The starting design is a 121-residue nanobody modeled against a bacterial DUF47 family protein, whose sequence here may cover only one domain.

Target: MSDERKSFRFMMLSGGYSTDLRGKQSVRTTFKLSPKCIDAMSLLAGQLGIKQKSLFDHLMDDTQALKAIAEESPEEQTRRSERVAKTYVISRRTLEVLEHFSRKFETPRDILVEFSIERIMPLVEEERKKHEQRKKLLERIDDLHRSSRKLLAEADQTLDSDDPVLERLFHIHRSVDQGCQEIDSIIAKGRKLEEFSG

Starting design: EVQLVESGGGLVQAGGSLRLSCAASGFTVSDALLDWYRQAPGKQRVVVASIDDDGDTNYSNSVKGRFTISRDNAKNTVYLQMNSLKPEDTAVYYCAAIDYDVDDGDDYEYWGQGTQVTVSS

The predicted pose of the binder on its target:
């Protein structure tokens, strides 16, 4: 994972603190964004296990990046894809930051948001690559599950029903079975990433 | 199946009080953003109060100091206490929710059917 991606992930997972309690109030705000940007927000938030509000507010917290986008005033013509209205819940502070840079540099706030979301496109691609690596383990995981079941069945035929080794093997199989179920859930969650084209 | 059911609307004299209820099913109100909207005759639907999952509240300027949004997590219900009612508060009041789903990364929006509030002078 690149240094930029490691820093971003660490900040999202360690949680943010804010001393401005008024700025934490949630507001609904509508933007016109490309479907690709909307998908990227949803996919990354889902893979990180965080709210879209948290991801959005974190992206806008990088005021140097936001200023750079606003100063360049990227043209909407480079964004030829159809845009749709999307409502996000964001903090009041985030809304104020967006409106400040939009007014100061005369850059539409939809542009500021779309280009900010483009910064996470590599992170979505990284999550897709992790998903493909996880899928490559499925056959071996399935083999582990079958082996633990077979061992328990053999022990049950050989050992007395109160044998302490049989008890331990039952717990081993239960742990393997539960782990396999959880892994299947993780892989199922990641299948949405297969259709993302970054 | 998600449902939002408003109740408690009716006719009230100016200066009076009314308490609206929004009973939710299919999601947990303490994990969501809940709003009250109103739509006066011939006007667009506008938000008047909100409460988020952290318990932070927000009010429109037209209702600040008169209306109070709250929730009862045990009943999975959100309330709007409306005091010092004015004829201008006459509207259909809607409960709306955004339920956060961190597992799939999407937010889900739900609306109730509305309850009529009429304030007579």
């Amino acid at each position: 994972m690149s240094d930029e991606r490691k820093s971003f992930r660490f900040m999202m997972l360690s949680g943010g603190y804010s001393t401005d309690l008024r700025g934490k109030q949630s507001v609904r705000t509508t933007f016109k964004l490309s479907p690709k940007c909307i998908d990227a927000m949803s996919l990354l938030a889902g893979q990180l296990g965080i709210k879209q509000k948290s991801l959005f507010d974190h992206l806008m917290d990088d005021t140097q990046a936001l200023k750079a986008i606003a100063e360049e005033s990227p043209e909407e013509q480079t964004r030829r894809s159809e845009r749709v209205a999307k409502t996000y819940v964001i903090s009041r502070r985030t809304l104020e930051v967006l409106e400040h840079f939009s007014r100061k540099f005369e850059t539409p706030r939809d542009i500021l948001v779309e280009f900010s979301i483009e910064r996470i496109m590599p992170l979505v691609e990284e999550e897709r690559k992790k998903h493909e690596q996880r899928k490559k383990l499925l056959e071996r995981i399935d083999d582990l599950h079958r082996s633990s079941r077979k061992l328990l069945a053999e022990a049950d035929q050989t050992l007395d029903s109160d044998d302490p080794v049989l008890e331990r093997l039952f717990h081993i199989h239960r742990s393997v079975d539960q782990g396999c179920q959880e892994i299947d859930s993780i892989i199922a969650k990641g299948r949405k990433l297969e259709e993302f084209s970054g | 199946e998600v449902q939002l059911v408003e109740s408690g609307g009716g006719l009230v004299q100016a200066g009076g009080s009314l308490r609206l209820s929004c009973a939710a099913s299919g999601f947990t109100v303490s994990d969501a953003l809940l709003d009250w909207y109103r739509q006066a005759p011939g006007k667009q639907r506008v938000v008047v109060a909100s409460i988020d999952d952290d318990g932070d509240t927000n009010y429109s300027n037209s209702v600040k100091g008169r209306f109070t949004i709250s929730r009862d997590n045990a009943k999975n219900t959100v309330y709007l206490q409306m005091n010092s009612l004015k004829p201008e508060d006459t509207a259909v009041y809607y409960c709306a929710a955004i339920d956060y789903d961190v597992d799939d990364g999407d937010d889900y929006e739900y609306w109730g059917q509305g309850t009529q509030v009429t304030v007579s002078s």

All structures and binding outcomes are computed from models of the complex, not measured. Residues are numbered sequentially along each chain, not by an antibody scheme.

The binder's Leu33 in CDR1, with Ile98 and Tyr100 in CDR3, rests on Val89 in a target strand. Binder Asp35 and Glu109 form salt bridges with target Arg28, and binder Asp53 forms one with target Lys51. CDR2 hydrogen-bonds to the target's Gln25, Ser26 and Arg92, and CDR3 to its Ser42 and Gln52. Each step starts from the best design so far.

The first step, N58D, changes a CDR2 asparagine that hydrogen-bonds to Arg92 in a target helix. The predicted outcome for binding is essentially no change, so the substitution is not kept. Asp58 forms a salt bridge with Arg92 and lies against target Gln25, while binder Tyr37 gains a hydrogen bond to target Arg28. The charge pair may recover little more than it costs to strip away water.

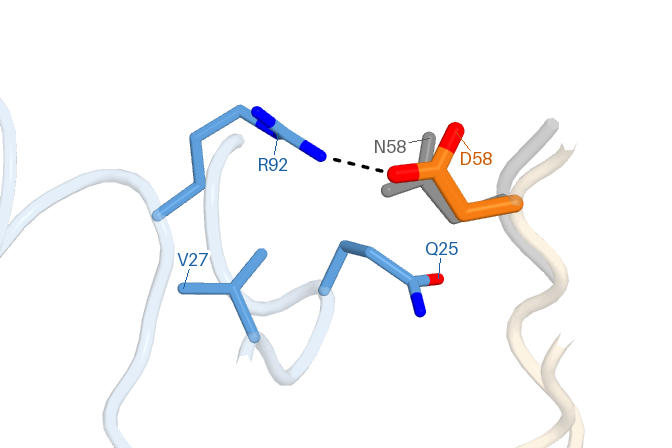
N58D is shown with the old side chain in gray, the new one in orange and target Gln25, Val27 and Arg92 in blue. These views use one predicted model apiece and draw its polar contacts as dashes; the text follows the consensus of the predictions, so the two can differ.

A97W replaces a CDR3 alanine that only grazes target Arg28. The substitution lowers predicted affinity. The variant cannot be placed reliably on the target, possibly because the bulky indole crowds this site or disturbs the base of the loop.

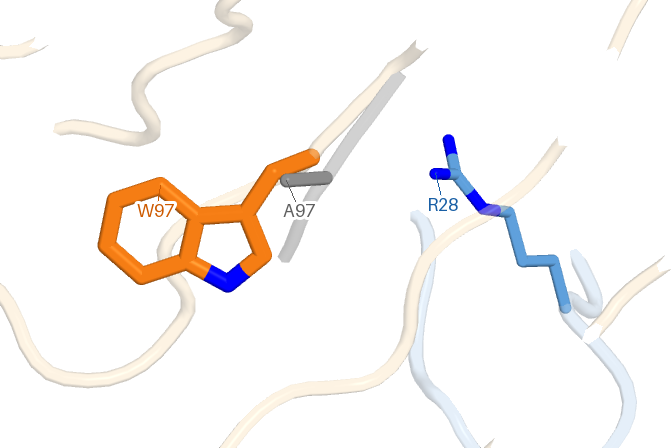
A97W is laid onto the earlier design's pose, beside target Arg28.

A97Y puts tyrosine in place of the same alanine at the fringe of target Arg28. Computed affinity turns out lower than that of the starting design. Again no dependable pose emerges, suggesting that position 97 has little room for an aromatic ring.

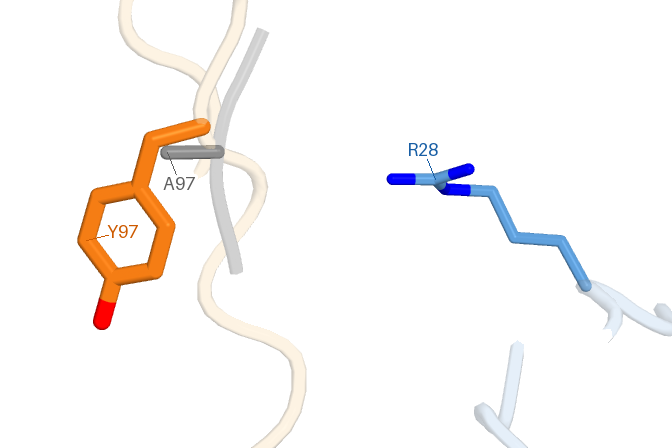
A97Y is shown beside target Arg28.

D52L+V102I alters binder Asp52, which lies against target Ser26 and hydrogen-bonds to it, and binder Val102, which rests on Ile50 and Lys51 in a target loop. The pair is a setback for predicted binding, and the binder's placement becomes uncertain. Leucine cannot supply a side-chain hydrogen bond, and isoleucine needs more room than valine, so either could be responsible.

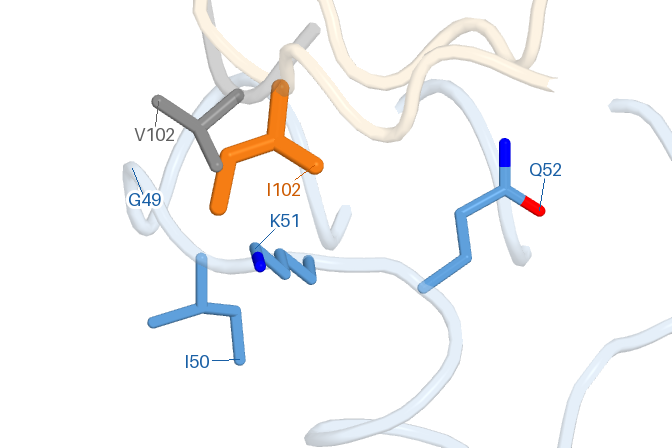
V102I is shown with target Gly49, Ile50, Lys51 and Gln52.

N58V+D107Y replaces binder Asn58, the hydrogen-bond partner of target Arg92, and binder Asp107, which brushes target Gln52. Carrying both, the binder is expected to bind worse than the best design so far. The model offers no trustworthy contacts. Losing a polar partner for Arg92 or a negative charge near this basic surface might explain the decline.

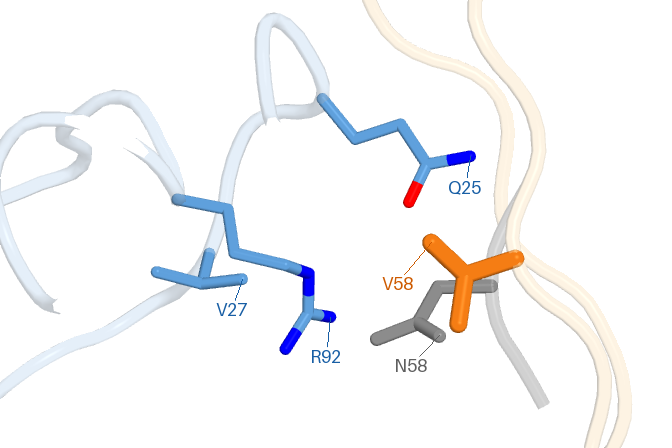
N58V is shown with target Gln25, Val27 and Arg92.

I98L+V102P changes two CDR3 residues: Ile98, which contacts target Arg28 and Val89, and Val102, which contacts target Ile50 and Lys51. In the prediction, this form performs worse than the best design so far and has no well-defined pose. Leucine branches differently from isoleucine, and proline restricts the backbone, so either might spoil the loop's fit.

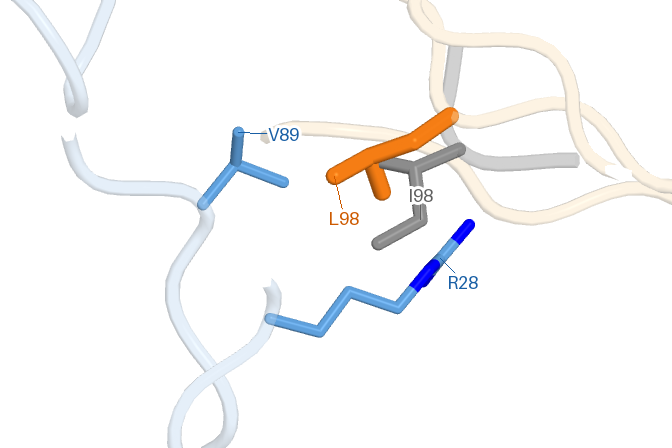
I98L is shown with target Arg28 and Val89.

The next step, D52S, shortens the aspartate that hydrogen-bonds to target Ser26. The modeled outcome for binding is a decline, with no reliable arrangement of the complex. Serine can also form hydrogen bonds, so the site probably depends on aspartate's reach or charge as well as its polarity.

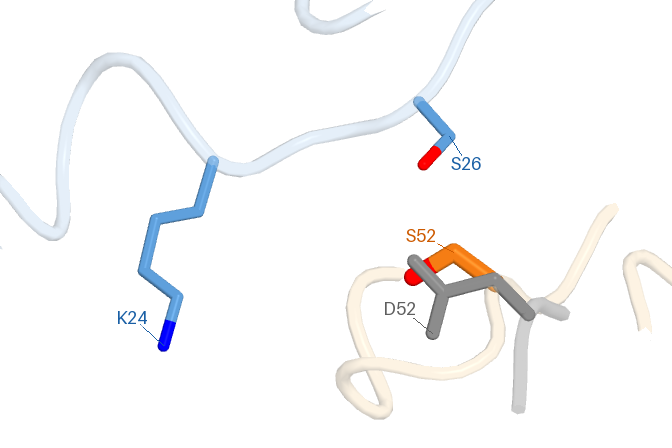
D52S is shown with target Lys24 and Ser26.

N58D+D99Y revisits the asparagine facing target Arg92 and also replaces CDR3 Asp99, which has no persistent target contact. The pair raises predicted affinity greatly, and both substitutions are carried forward. Asp58 forms its salt bridge with Arg92, while Tyr99 likewise makes no lasting contact. Because N58D alone is neutral, the gain appears to require D99Y, by itself or together with Asp58. The contacts do not explain why, although tyrosine might help CDR3 hold a suitable shape.

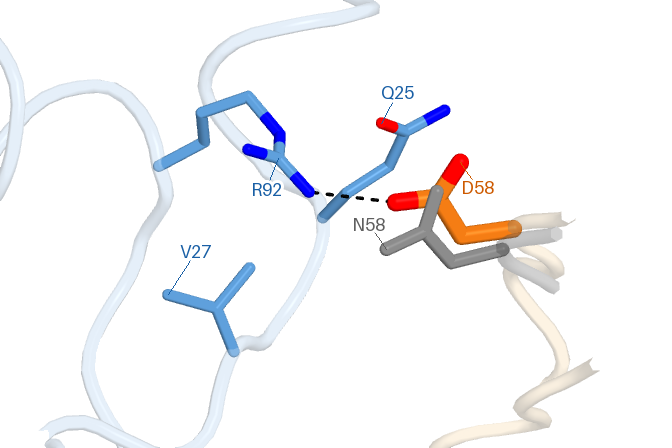
N58D is shown with target Gln25, Val27 and Arg92.

D58Y+I98Y places tyrosines at binder Asp58, now paired with target Arg92, and binder Ile98, which sits on target Arg28 and Val89. Predicted affinity turns out far lower, and the binder finds no convincing position. One substitution removes a charge partner and the other adds bulk at a packed site, but their effects cannot be separated.

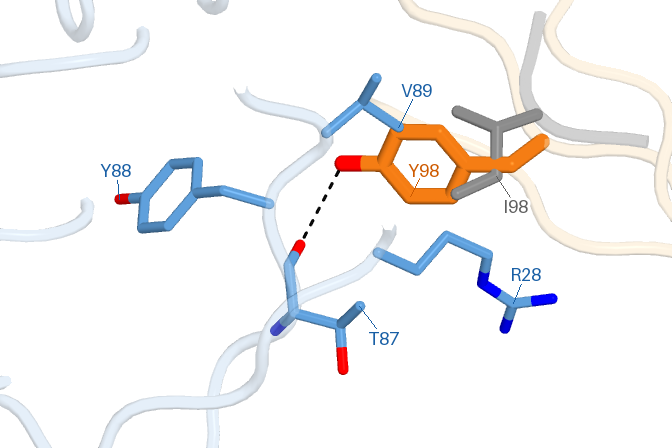
I98Y is shown with target Arg28, Thr87, Tyr88 and Val89.

In CDR1, L33V+D35L replaces the leucine on target Val89 and the aspartate paired with target Arg28. Introduced together, they are a large setback for modeled binding, leaving the pose unresolved. Valine may fall short of Val89, and leucine cannot balance the arginine's charge. Either loss could matter.

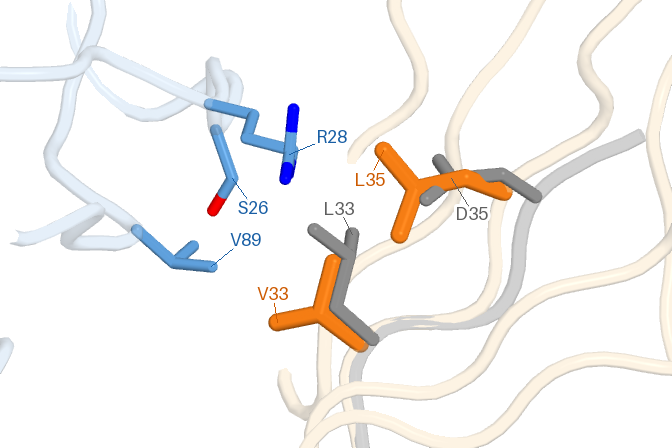
L33V+D35L is shown with target Ser26, Arg28 and Val89.

L33F exchanges that same leucine on target Val89 for phenylalanine. Carrying it, the binder is predicted to bind better than the best design so far, so it joins N58D+D99Y. Phe33 keeps the Val89 contact and also reaches target Ser26 and Arg28. Its broad, flat ring probably covers these strand residues more fully than leucine can.

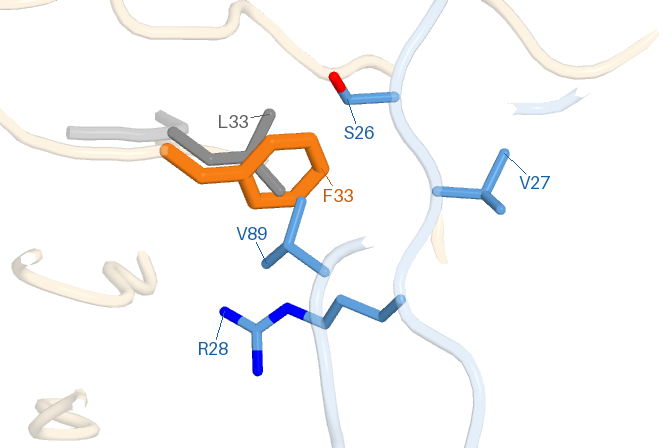
L33F is shown with target Ser26, Val27, Arg28 and Val89.

A97Q+D104W changes binder Ala97, in marginal contact with target Arg28, and binder Asp104, which in the current design forms a salt bridge with Lys192 in a target helix. This form is computed to perform worse than the best design so far. Gln97 still only skims Arg28. Trp104 lies against target Lys189 and Lys192, with a backbone hydrogen bond to the latter, and binder Gly105 gains one to target Ser42. These contacts apparently fail to offset the lost salt bridge, the larger residue at position 97, or both.

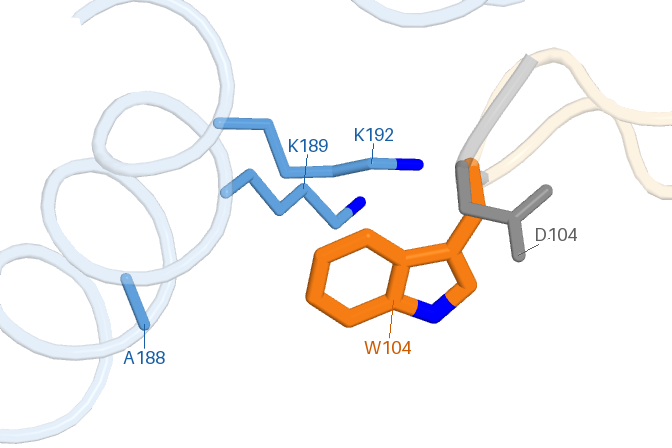
D104W is shown with target Ala188, Lys189 and Lys192.

The following step, F33Q, puts a polar amide in place of the ring spanning target Ser26, Arg28 and Val89. The expected outcome for binding is a steep decline. Gln33 retains only the Val89 contact, supporting the inference that this position benefits from a broad, largely nonpolar face.

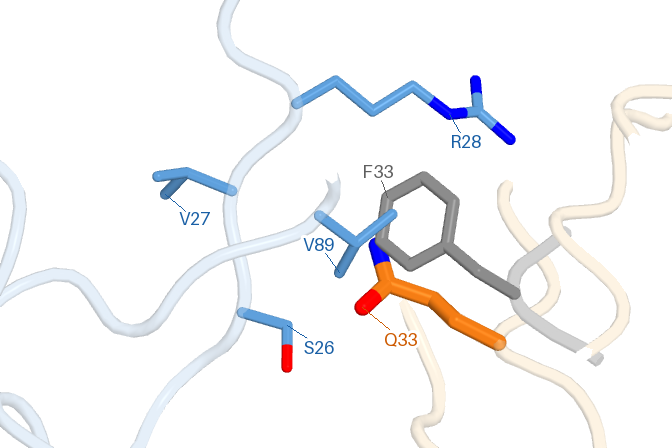
F33Q is shown with target Ser26, Val27, Arg28 and Val89.

S50N+D52F changes two CDR2 residues facing target Ser26: Ser50 just reaches it, and Asp52 hydrogen-bonds to it. The pair lowers predicted affinity sharply, and no credible pose remains. Loss of the carboxylate would fit the other results at position 52, though added bulk at either site may contribute.

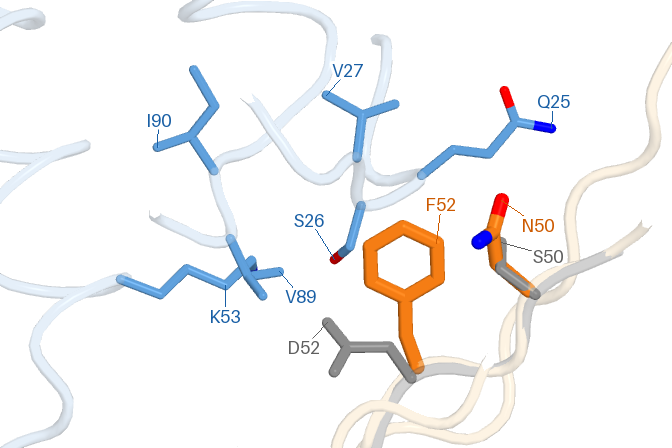
S50N+D52F is laid onto the earlier design's pose, near target Gln25, Ser26, Val27, Lys53 and Val89.

F33Y+D104T adds a hydroxyl to the ring on target Ser26, Arg28 and Val89, and replaces the aspartate paired with target Lys192. Modeled affinity turns out about the same, and neither substitution is kept. Tyr33 contacts target Ser26, Lys53 and Val89, while Thr104 makes a backbone hydrogen bond to Lys192. Binder Asp35 gains packing against Arg28, as does binder Tyr100 against target Gln52 and Lys53. Both substitutions may be tolerated, or their effects may cancel.

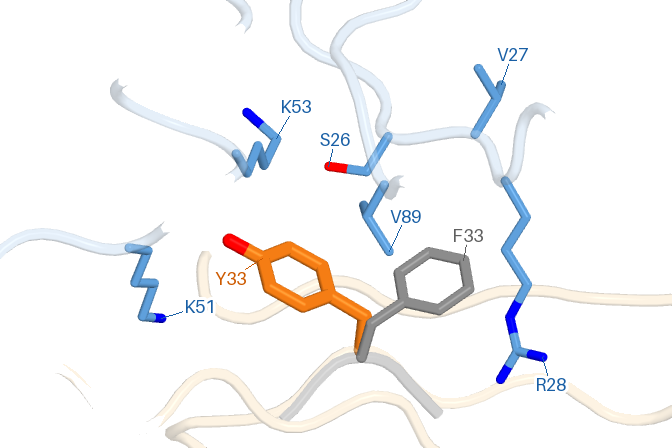
F33Y is shown with target Ser26, Arg28, Lys51, Lys53 and Val89.

The best design overall is L33F+N58D+D99Y. It is predicted to bind far better than the starting design, with moderate confidence in its modeled interface.

Final design: EVQLVESGGGLVQAGGSLRLSCAASGFTVSDAFLDWYRQAPGKQRVVVASIDDDGDTDYSNSVKGRFTISRDNAKNTVYLQMNSLKPEDTAVYYCAAIYYDVDDGDDYEYWGQGTQVTVSS

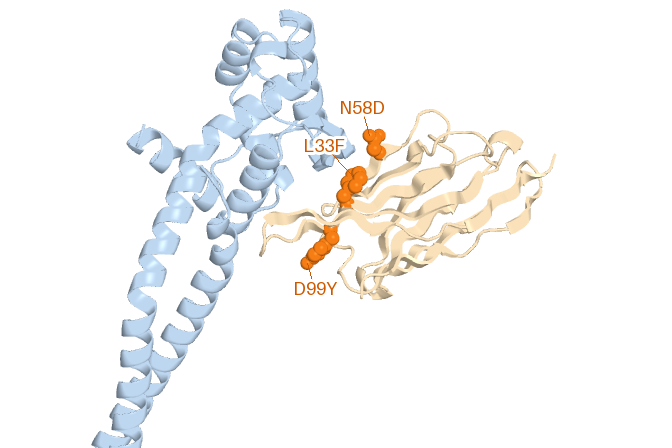
The whole final complex is shown with the target in pale blue, the binder in pale orange and the side chains that differ from the start as orange spheres.

Against this target, the predictions favor nonpolar packing around target Val89, surrounded by acidic binder residues. An aromatic ring suits binder position 33, alongside Ile98 and Tyr100, while Val102 covers target Ile50 and Lys51. Binder Asp35 and Glu109 pair with target Arg28, Asp53 with target Lys51, Asp58 with target Arg92, and Asp104 and Asp106 with target Lys192, although not every salt bridge appears essential. The predictions also favor aspartate at binder position 52, facing target Ser26, and tyrosine at 99 in the company of Asp58, despite its lack of a stable contact. They disfavor aromatic bulk at 97, glutamine at 33 and replacement of Asp52. Changes at binder positions 35, 98 and 102 also look risky, though that evidence comes only from paired substitutions.